# Editing a nanobody against Anaerococcus glutaredoxin

The surface this nanobody covers on Anaerococcus glutaredoxin runs from the target's N-terminus, across a beta strand, to a helix carrying proline, leucine and lysine. It offers hydrophobic patches, exposed backbone and a few charges.

The target sequence: MKDKILFVSDLCPDCAGILQKIKEGSEKYNEYDVVNITSSMPSLKLFLKYRDTLPGYEEVRKTHRAGVPSVVIGESDVEFL

The starting nanobody: EVQLVESGGGLVQPGGSLTLSCAASGFTYLPLMVAWYRQAPGKKRELVAGILGDVGIYYMDSVKGRFTISRDNAKNSVYLQMNSLRAEDTAVYYCATDKDGTLFSFGSEEEDLLWGQGTLVTVSS

This is the structural model for those sequences.
């Protein structure tokens, strides 16, 4: 698996542009394994593993936001797009 | 060139066990999503089990509790441990992943998947 995992949702408006560019073959996202958290329970469980535990998601947890689009790097660091 | 190579198929009696292996050759990393499909003669190919990372696991209902999928990133391999085998499990088993490394769900279109050549499992009395 790649070092960077990009979590998105097809139900999240902020992800729509990203999802469209990926569908069109944009090379900008080639560095990511892309996971749509609303596509399956396995996808959601993978996201929740990080979203529930990583420090970079603490503000997301406190404010009850989903936390997408976001990138997990090296299973430990979080960046928001 | 990247490819998936299945092994471990064979003839086994009902109630027996087999371990299938899916080796990812030519990949820099074992793909985030790897799934096992099977196809019995005259039937549609069906999703049996899938693994996404280390925690995103799927099983079809008829194999839950009997089959276990696992990944070993150091060996670039995915395994399917099949226990309590029955005649209905007879099929060619394939491992698959996304061709482009873009993962949205286990239900990716079959034309978008990279397939192995398959390994035959026969369960017969």
């Amino acid at each position: 698996m790649k070092d960077k995992i990009l979590f998105v949702s097809d139900l999240c408006p902020d992800c729509a542009g990203i999802l469209q560019k990926i569908k069109e073959g944009s090379e900008k996202y080639n560095e990511y394994d892309v996971v749509n958290i609303t596509s399956s329970m396995p996808s959601l469980k993978l996201f929740l593993k990080y979203r529930d535990t990583l420090p970079g998601y603490e503000e997301v947890r406190k404010t009850h936001r989903a936390g997408v689009p976001s990138v997990v790097i090296g299973e430990s660091d979080v960046e928001f797009l | 060139e990247v490819q998936l190579v299945e092994s471990g198929g064979g003839l086994v009696q009902p109630g027996g066990s087999l371990t299938l292996s899916c080796a990812a050759s030519g990949f820099t990393y074992l793909p985030l999503m790897v799934a096992w499909y099977r196809q019995a003669p005259g039937k549609k190919r069906e999703l049996v089990a899938g693994i996404l990372g280390d925690v995103g696991i799927y099983y079809m209902d008829s194999v839950k509790g009997r089959f276990t999928i696992s990944r070993d990133n150091a060996k670039n391999s995915v395994y399917l441990q099949m226990n309590s085998l029955r005649a209905e499990d007879t099929a060619v088993y394939y491992c698959a992943t996304d061709k482009d490394g873009t993962l949205f769900s286990f239900g990716s279109e079959e034309e978008d998947l990279l397939w192995g050549q398959g390994t035959l499992v026969t369960v017969s009395s």

Every structure and outcome here is a computational prediction, and none is a laboratory measurement. Numbering runs sequentially along each chain, without an antibody scheme. Edits are always in the binder, and each mutant is compared with the parent sequence, meaning the best design so far.

(1) We begin with V34M+F106G. The binder's V34, in CDR1, has no lasting contact with the target, while F106 in CDR3 rests on target P42. The pair is predicted to be harmful. The mutant cannot be placed reliably, so its contacts are unknown. Glycine removes the side chain covering P42 and loosens the loop, which may contribute.

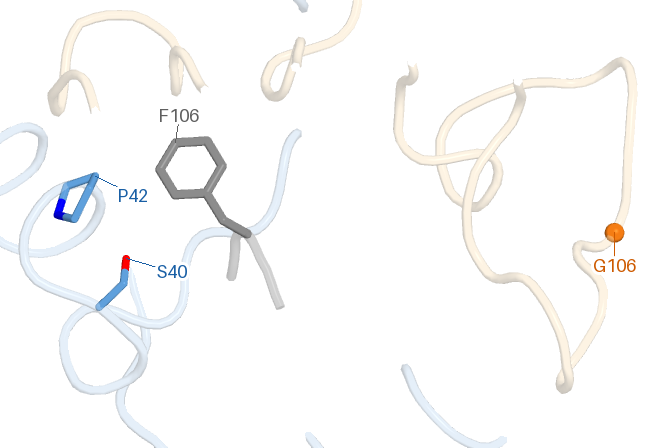
F106G is overlaid on the parent's pose near target S40 and P42, with the old side chain gray, the new residue orange and target residues blue. Each close-up shows one of several predicted models, with close polar atoms joined by dashes; some don't hold up in repeat predictions, and the text doesn't count them.

(2) In L32F+G53Y, the CDR1 leucine sits against target M1, D33 and L46, and the CDR2 glycine grazes M1 and L46. This mutant is far inferior by the score, with no dependable pose. Two aromatic rings directed at the same patch probably crowd it.

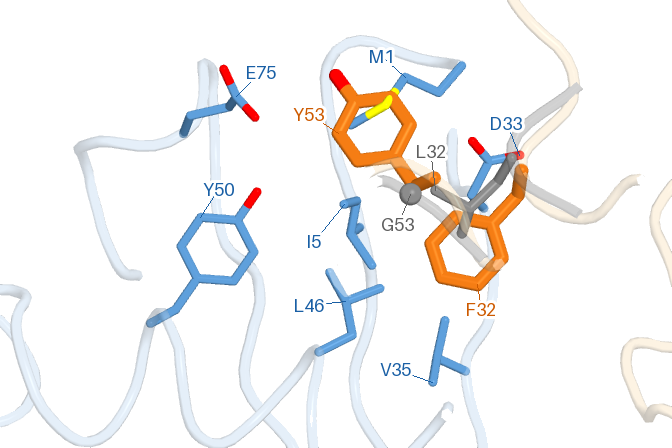
L32F+G53Y is overlaid on the parent's pose near target M1, D33 and L46.

(3) L30I+L32D changes that same leucine along with L30, whose backbone hydrogen-bonds to the backbone of target M1. The predicted effect is strongly negative, and no clear arrangement emerges. A likely cost is placing aspartate beside the target's acidic D33 and hydrophobic L46.

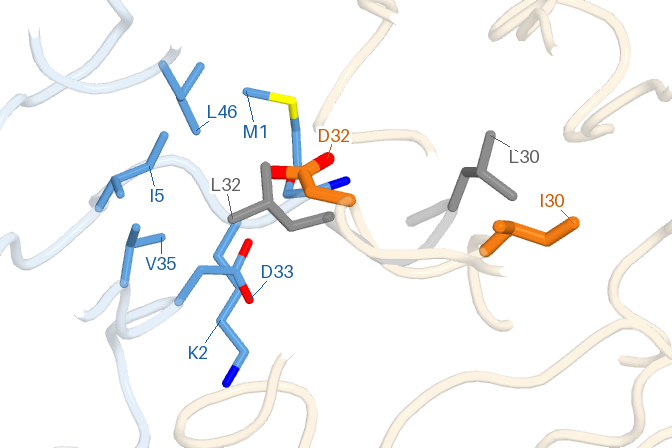
L30I+L32D is overlaid on the parent's pose beside target M1, K2, D33 and L46.

(4) Y58H+F106R alters two neighbors of target P42: Y58 brushes it from CDR2, and F106 lies against it. The edits are predicted to impair binding, and the new contacts are uncertain. Proline's nonpolar ring may be poorly served by more polar partners.

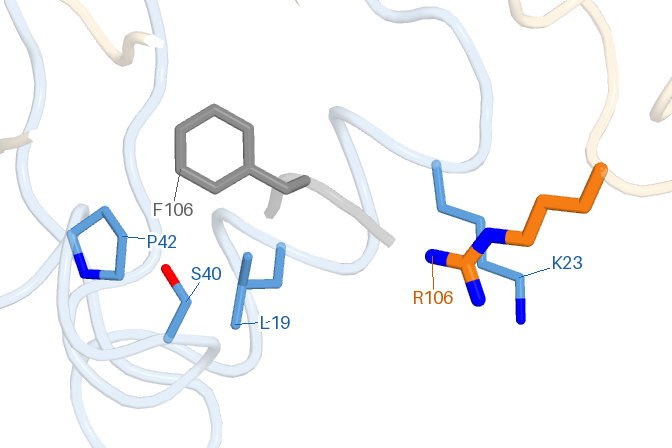
F106R is overlaid on the parent's pose with target L19, K23, S40 and P42.

(5) Next is L30V+I57M. L30 makes the backbone bond to target M1, and I57 in CDR2 only skims target P42. This pair is predicted to be very harmful. No trustworthy pose results, and the old contacts do not explain so large a loss.

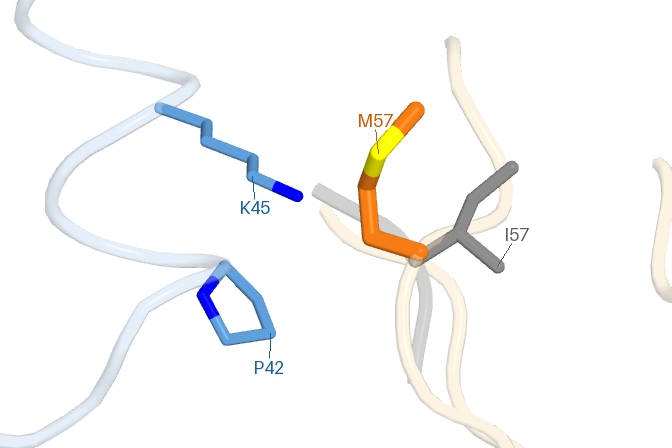
I57M is overlaid on the parent's pose near target P42 and K45.

(6) G56F+F104Y changes a CDR2 glycine that grazes target P42 and a CDR3 ring lightly touching target V34, N36, S39 and S43. The mutant is inferior by the score, and its placement is doubtful. The loop may need glycine's flexibility, or the added hydroxyl may lack a partner.

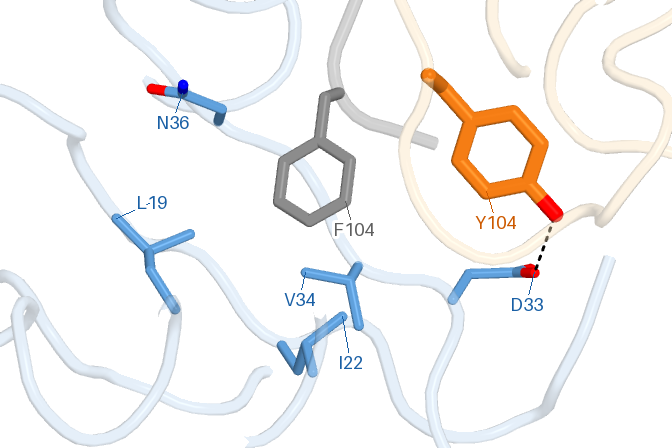
F104Y is shown with target L19, I22, D33, V34 and N36.

(7) In L52W+G101Y, the CDR2 leucine presses on target S43 and L46, while the CDR3 glycine brushes target K2, Y32, D33 and V34. These edits are predicted to diminish binding sharply. With no reliable structure, we can only infer that one or both rings are too bulky.

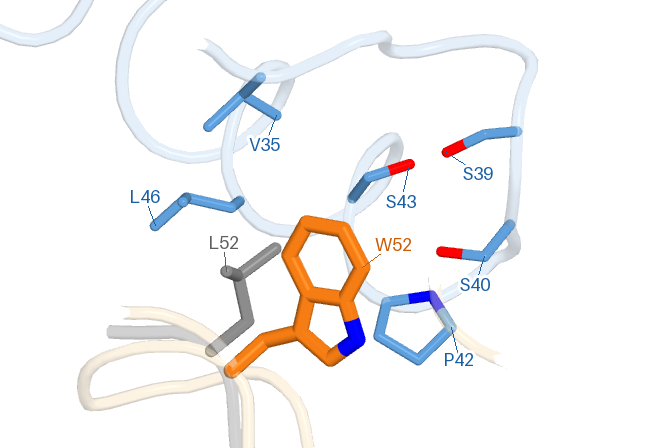
L52W is shown with target V35, P42, S43 and L46.

(8) I57P+Y58F edits adjacent residues that each make glancing contact with target P42. The predicted effect is negative, and the pose is unresolved. Proline could distort the backbone here, although losing the tyrosine hydroxyl may also matter.

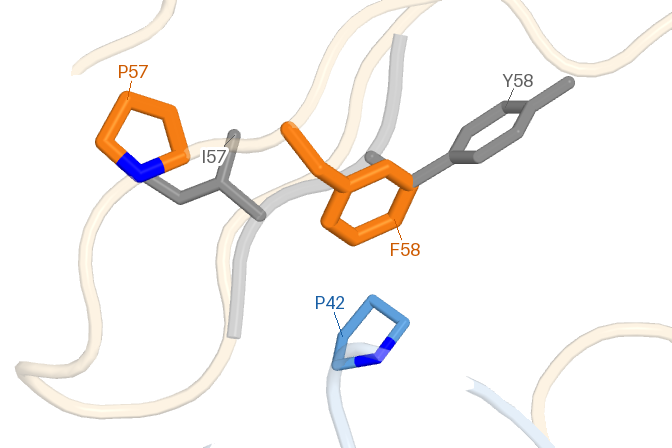
I57P+Y58F is shown beside target P42.

(9) Y58G+E109G removes the tyrosine at the edge of target P42 and a CDR3 glutamate with no stable target contact. The mutant is far inferior by the score and has no convincing placement. Such slight contacts explain little, so perhaps the glycines make the binder itself too flexible.

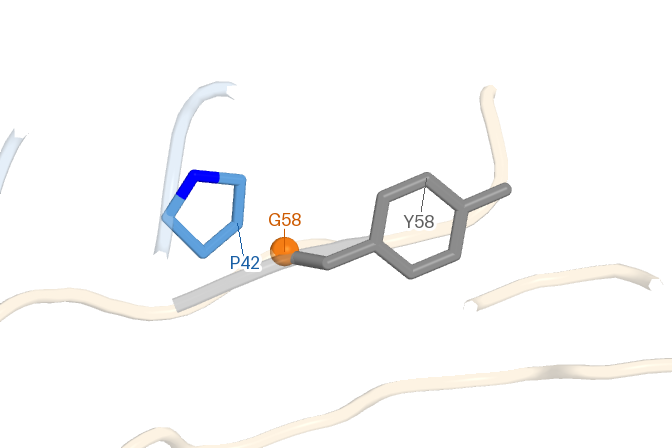
Y58G is overlaid on the parent's pose beside target P42.

(10) L52F+F106L exchanges hydrophobic side chains at L52, which lies on target S43 and L46, and F106, which covers target P42. The exchange is predicted to be harmful, and no new contacts can be trusted. Since both sites stay nonpolar, shape probably matters at one or both.

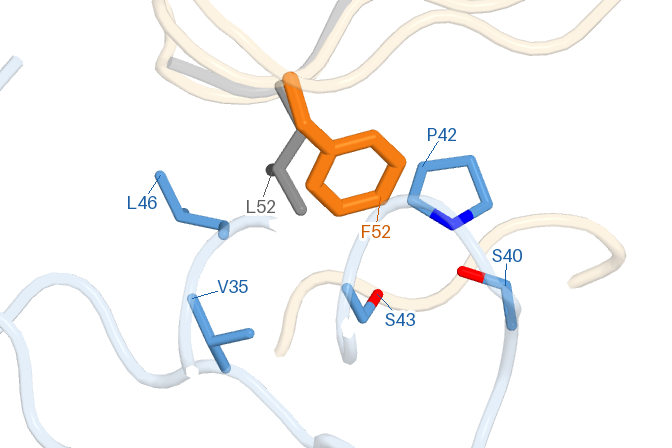
L52F is shown with target V35, S40, P42, S43 and L46.

(11) In V55E+L103W, the CDR2 valine nestles against target L46 and K49, and the CDR3 leucine meets target V34. The pair is predicted to impair binding severely, leaving the pose uncertain. Glutamate could pair with K49 but may suit L46 poorly, and tryptophan may be too large for its site.

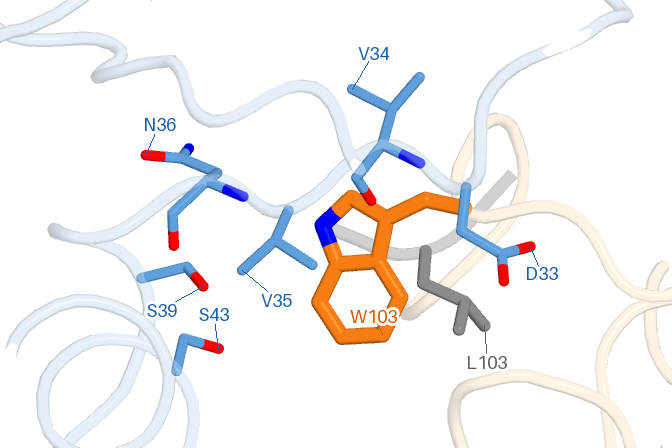
L103W is overlaid on the parent's pose near target D33, V34, V35 and N36.

(12) L103F+G107F changes the leucine on target V34 and a CDR3 glycine with no persistent target contact. It is predicted to improve binding, and this mutant becomes the parent sequence. F103 keeps V34 and reaches target L19, while F107 still has no steady partner. Elsewhere, the backbone of binder G101 hydrogen-bonds to target K2, binder T102 pairs backbone to backbone with target V34, and binder D54 gains packing against target K49. A ring spanning the target's strand and a neighboring helix is a plausible explanation, though neither edit is tested alone.

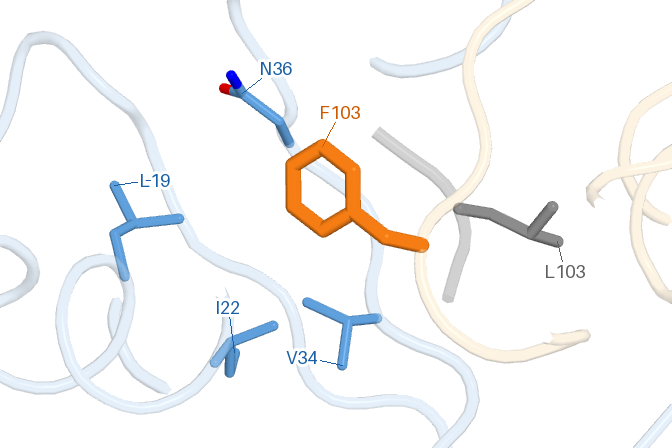
L103F is shown with target L19, I22, V34 and N36.

(13) On this parent sequence, V55I+G56A adds a carbon both to the valine on target L46 and K49 and to the glycine near target P42. The predicted effect is strongly negative, with no dependable pose. This part of CDR2 may have little spare room, or may need a backbone shape that favors glycine.

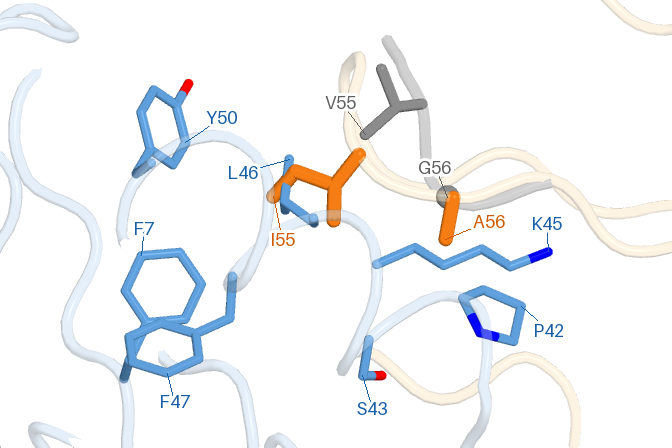
V55I+G56A is overlaid on the parent's pose near target P42, S43, K45 and L46.

(14) L30F+D54Y replaces the leucine whose backbone bonds to target M1 and the CDR2 aspartate that lies against target K49 in a salt bridge. The mutant is predicted to diminish binding greatly and cannot be positioned with confidence. Tyrosine cannot supply the salt bridge, a likely cost, although bulk at position 30 may contribute.

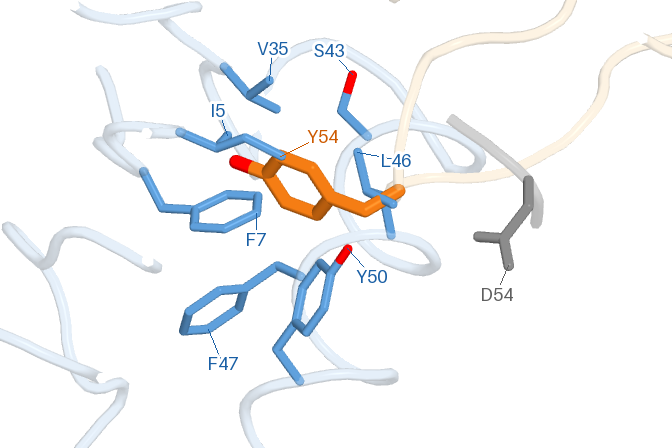
D54Y is overlaid on the parent's pose near target V35, L46, F47 and Y50.

(15) L30I+T102A edits two residues that bond to the target's backbone: L30 at M1, and T102 at V34, against which it also packs. The pair is predicted to be harmless, ranking about level, and the parent sequence stays. I30 keeps its bond, as a backbone interaction can when the side chain changes. A102 has no steady contact, and the binder also loses the G101 bond to target K2 and the D54 packing on target K49. Those contacts appear dispensable here. The tolerance of I30 also points toward L32D as the trouble in mutant 3.

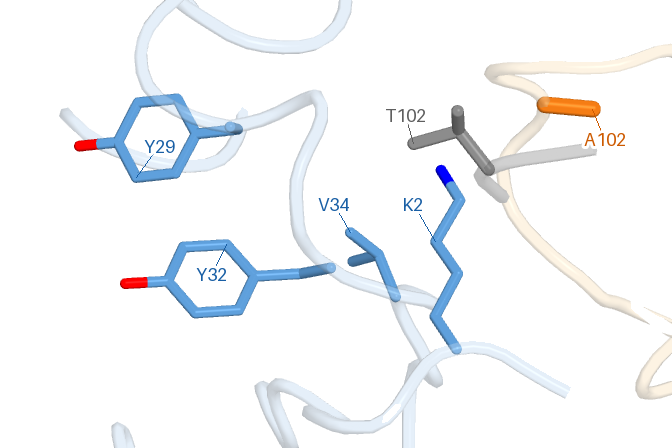
T102A is shown with target K2, Y29, Y32 and V34.

(16) T102P+F106M changes the threonine on target V34 and the phenylalanine on target P42. It is predicted to boost binding greatly, and both edits are carried forward. P102 keeps the packing and backbone bond with target V34 and also reaches target I22. M106 stays on P42, binder F107 now meets target S40, and the G101 bond to target K2 disappears. Proline can still accept a hydrogen bond through its carbonyl, and its ring may stiffen CDR3 while adding nonpolar contact. Flexible methionine may help the loop settle, so the credit cannot be divided.

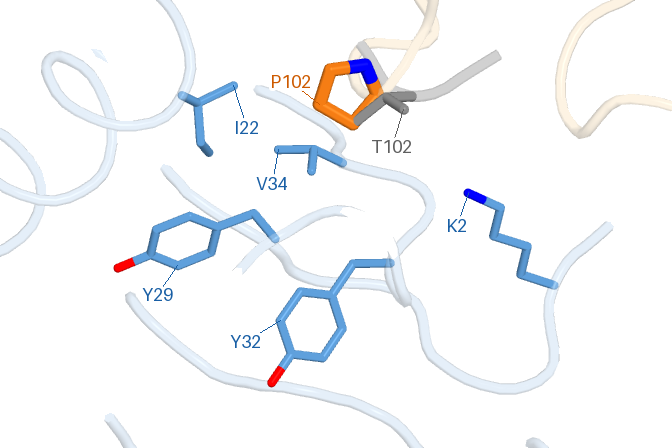
T102P is shown with target K2, I22, Y29, Y32 and V34.

The best design is mutant 16, which carries T102P+L103F+F106M+G107F and is far superior to the start by the score. In its confidently predicted interface, F103 contacts target L19, I22 and V34, while the unedited F104 lies on target D33 and shares a backbone hydrogen bond with target V34.

The final sequence: EVQLVESGGGLVQPGGSLTLSCAASGFTYLPLMVAWYRQAPGKKRELVAGILGDVGIYYMDSVKGRFTISRDNAKNSVYLQMNSLRAEDTAVYYCATDKDGPFFSMFSEEEDLLWGQGTLVTVSS

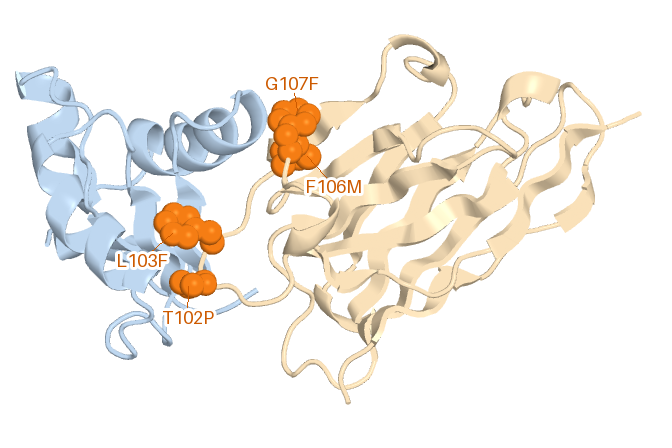
The final complex shows the target in pale blue and the binder in pale orange, with side chains that differ from the start as orange spheres.

What, then, does this target want? The predictions favor a CDR3 that bonds to the backbone of target V34 through positions 102 and 104, with proline at 102 and phenylalanine at 103 covering the target's hydrophobic L19, I22 and V34. In that setting they favor methionine at 106 on target P42 and phenylalanine at 107 on target S40.

In the other loops, they favor keeping the binder's Y29 against target M1 and K2, leucine or isoleucine at 30 with its backbone bond, compact aliphatic L32, L52 and V55 around target L46, and acidic D54 opposite target K49. They disfavor added bulk or negative charge around L46, and changes to the binder's G56, I57 and Y58. Because all edits come in pairs, these preferences for individual positions remain inferences.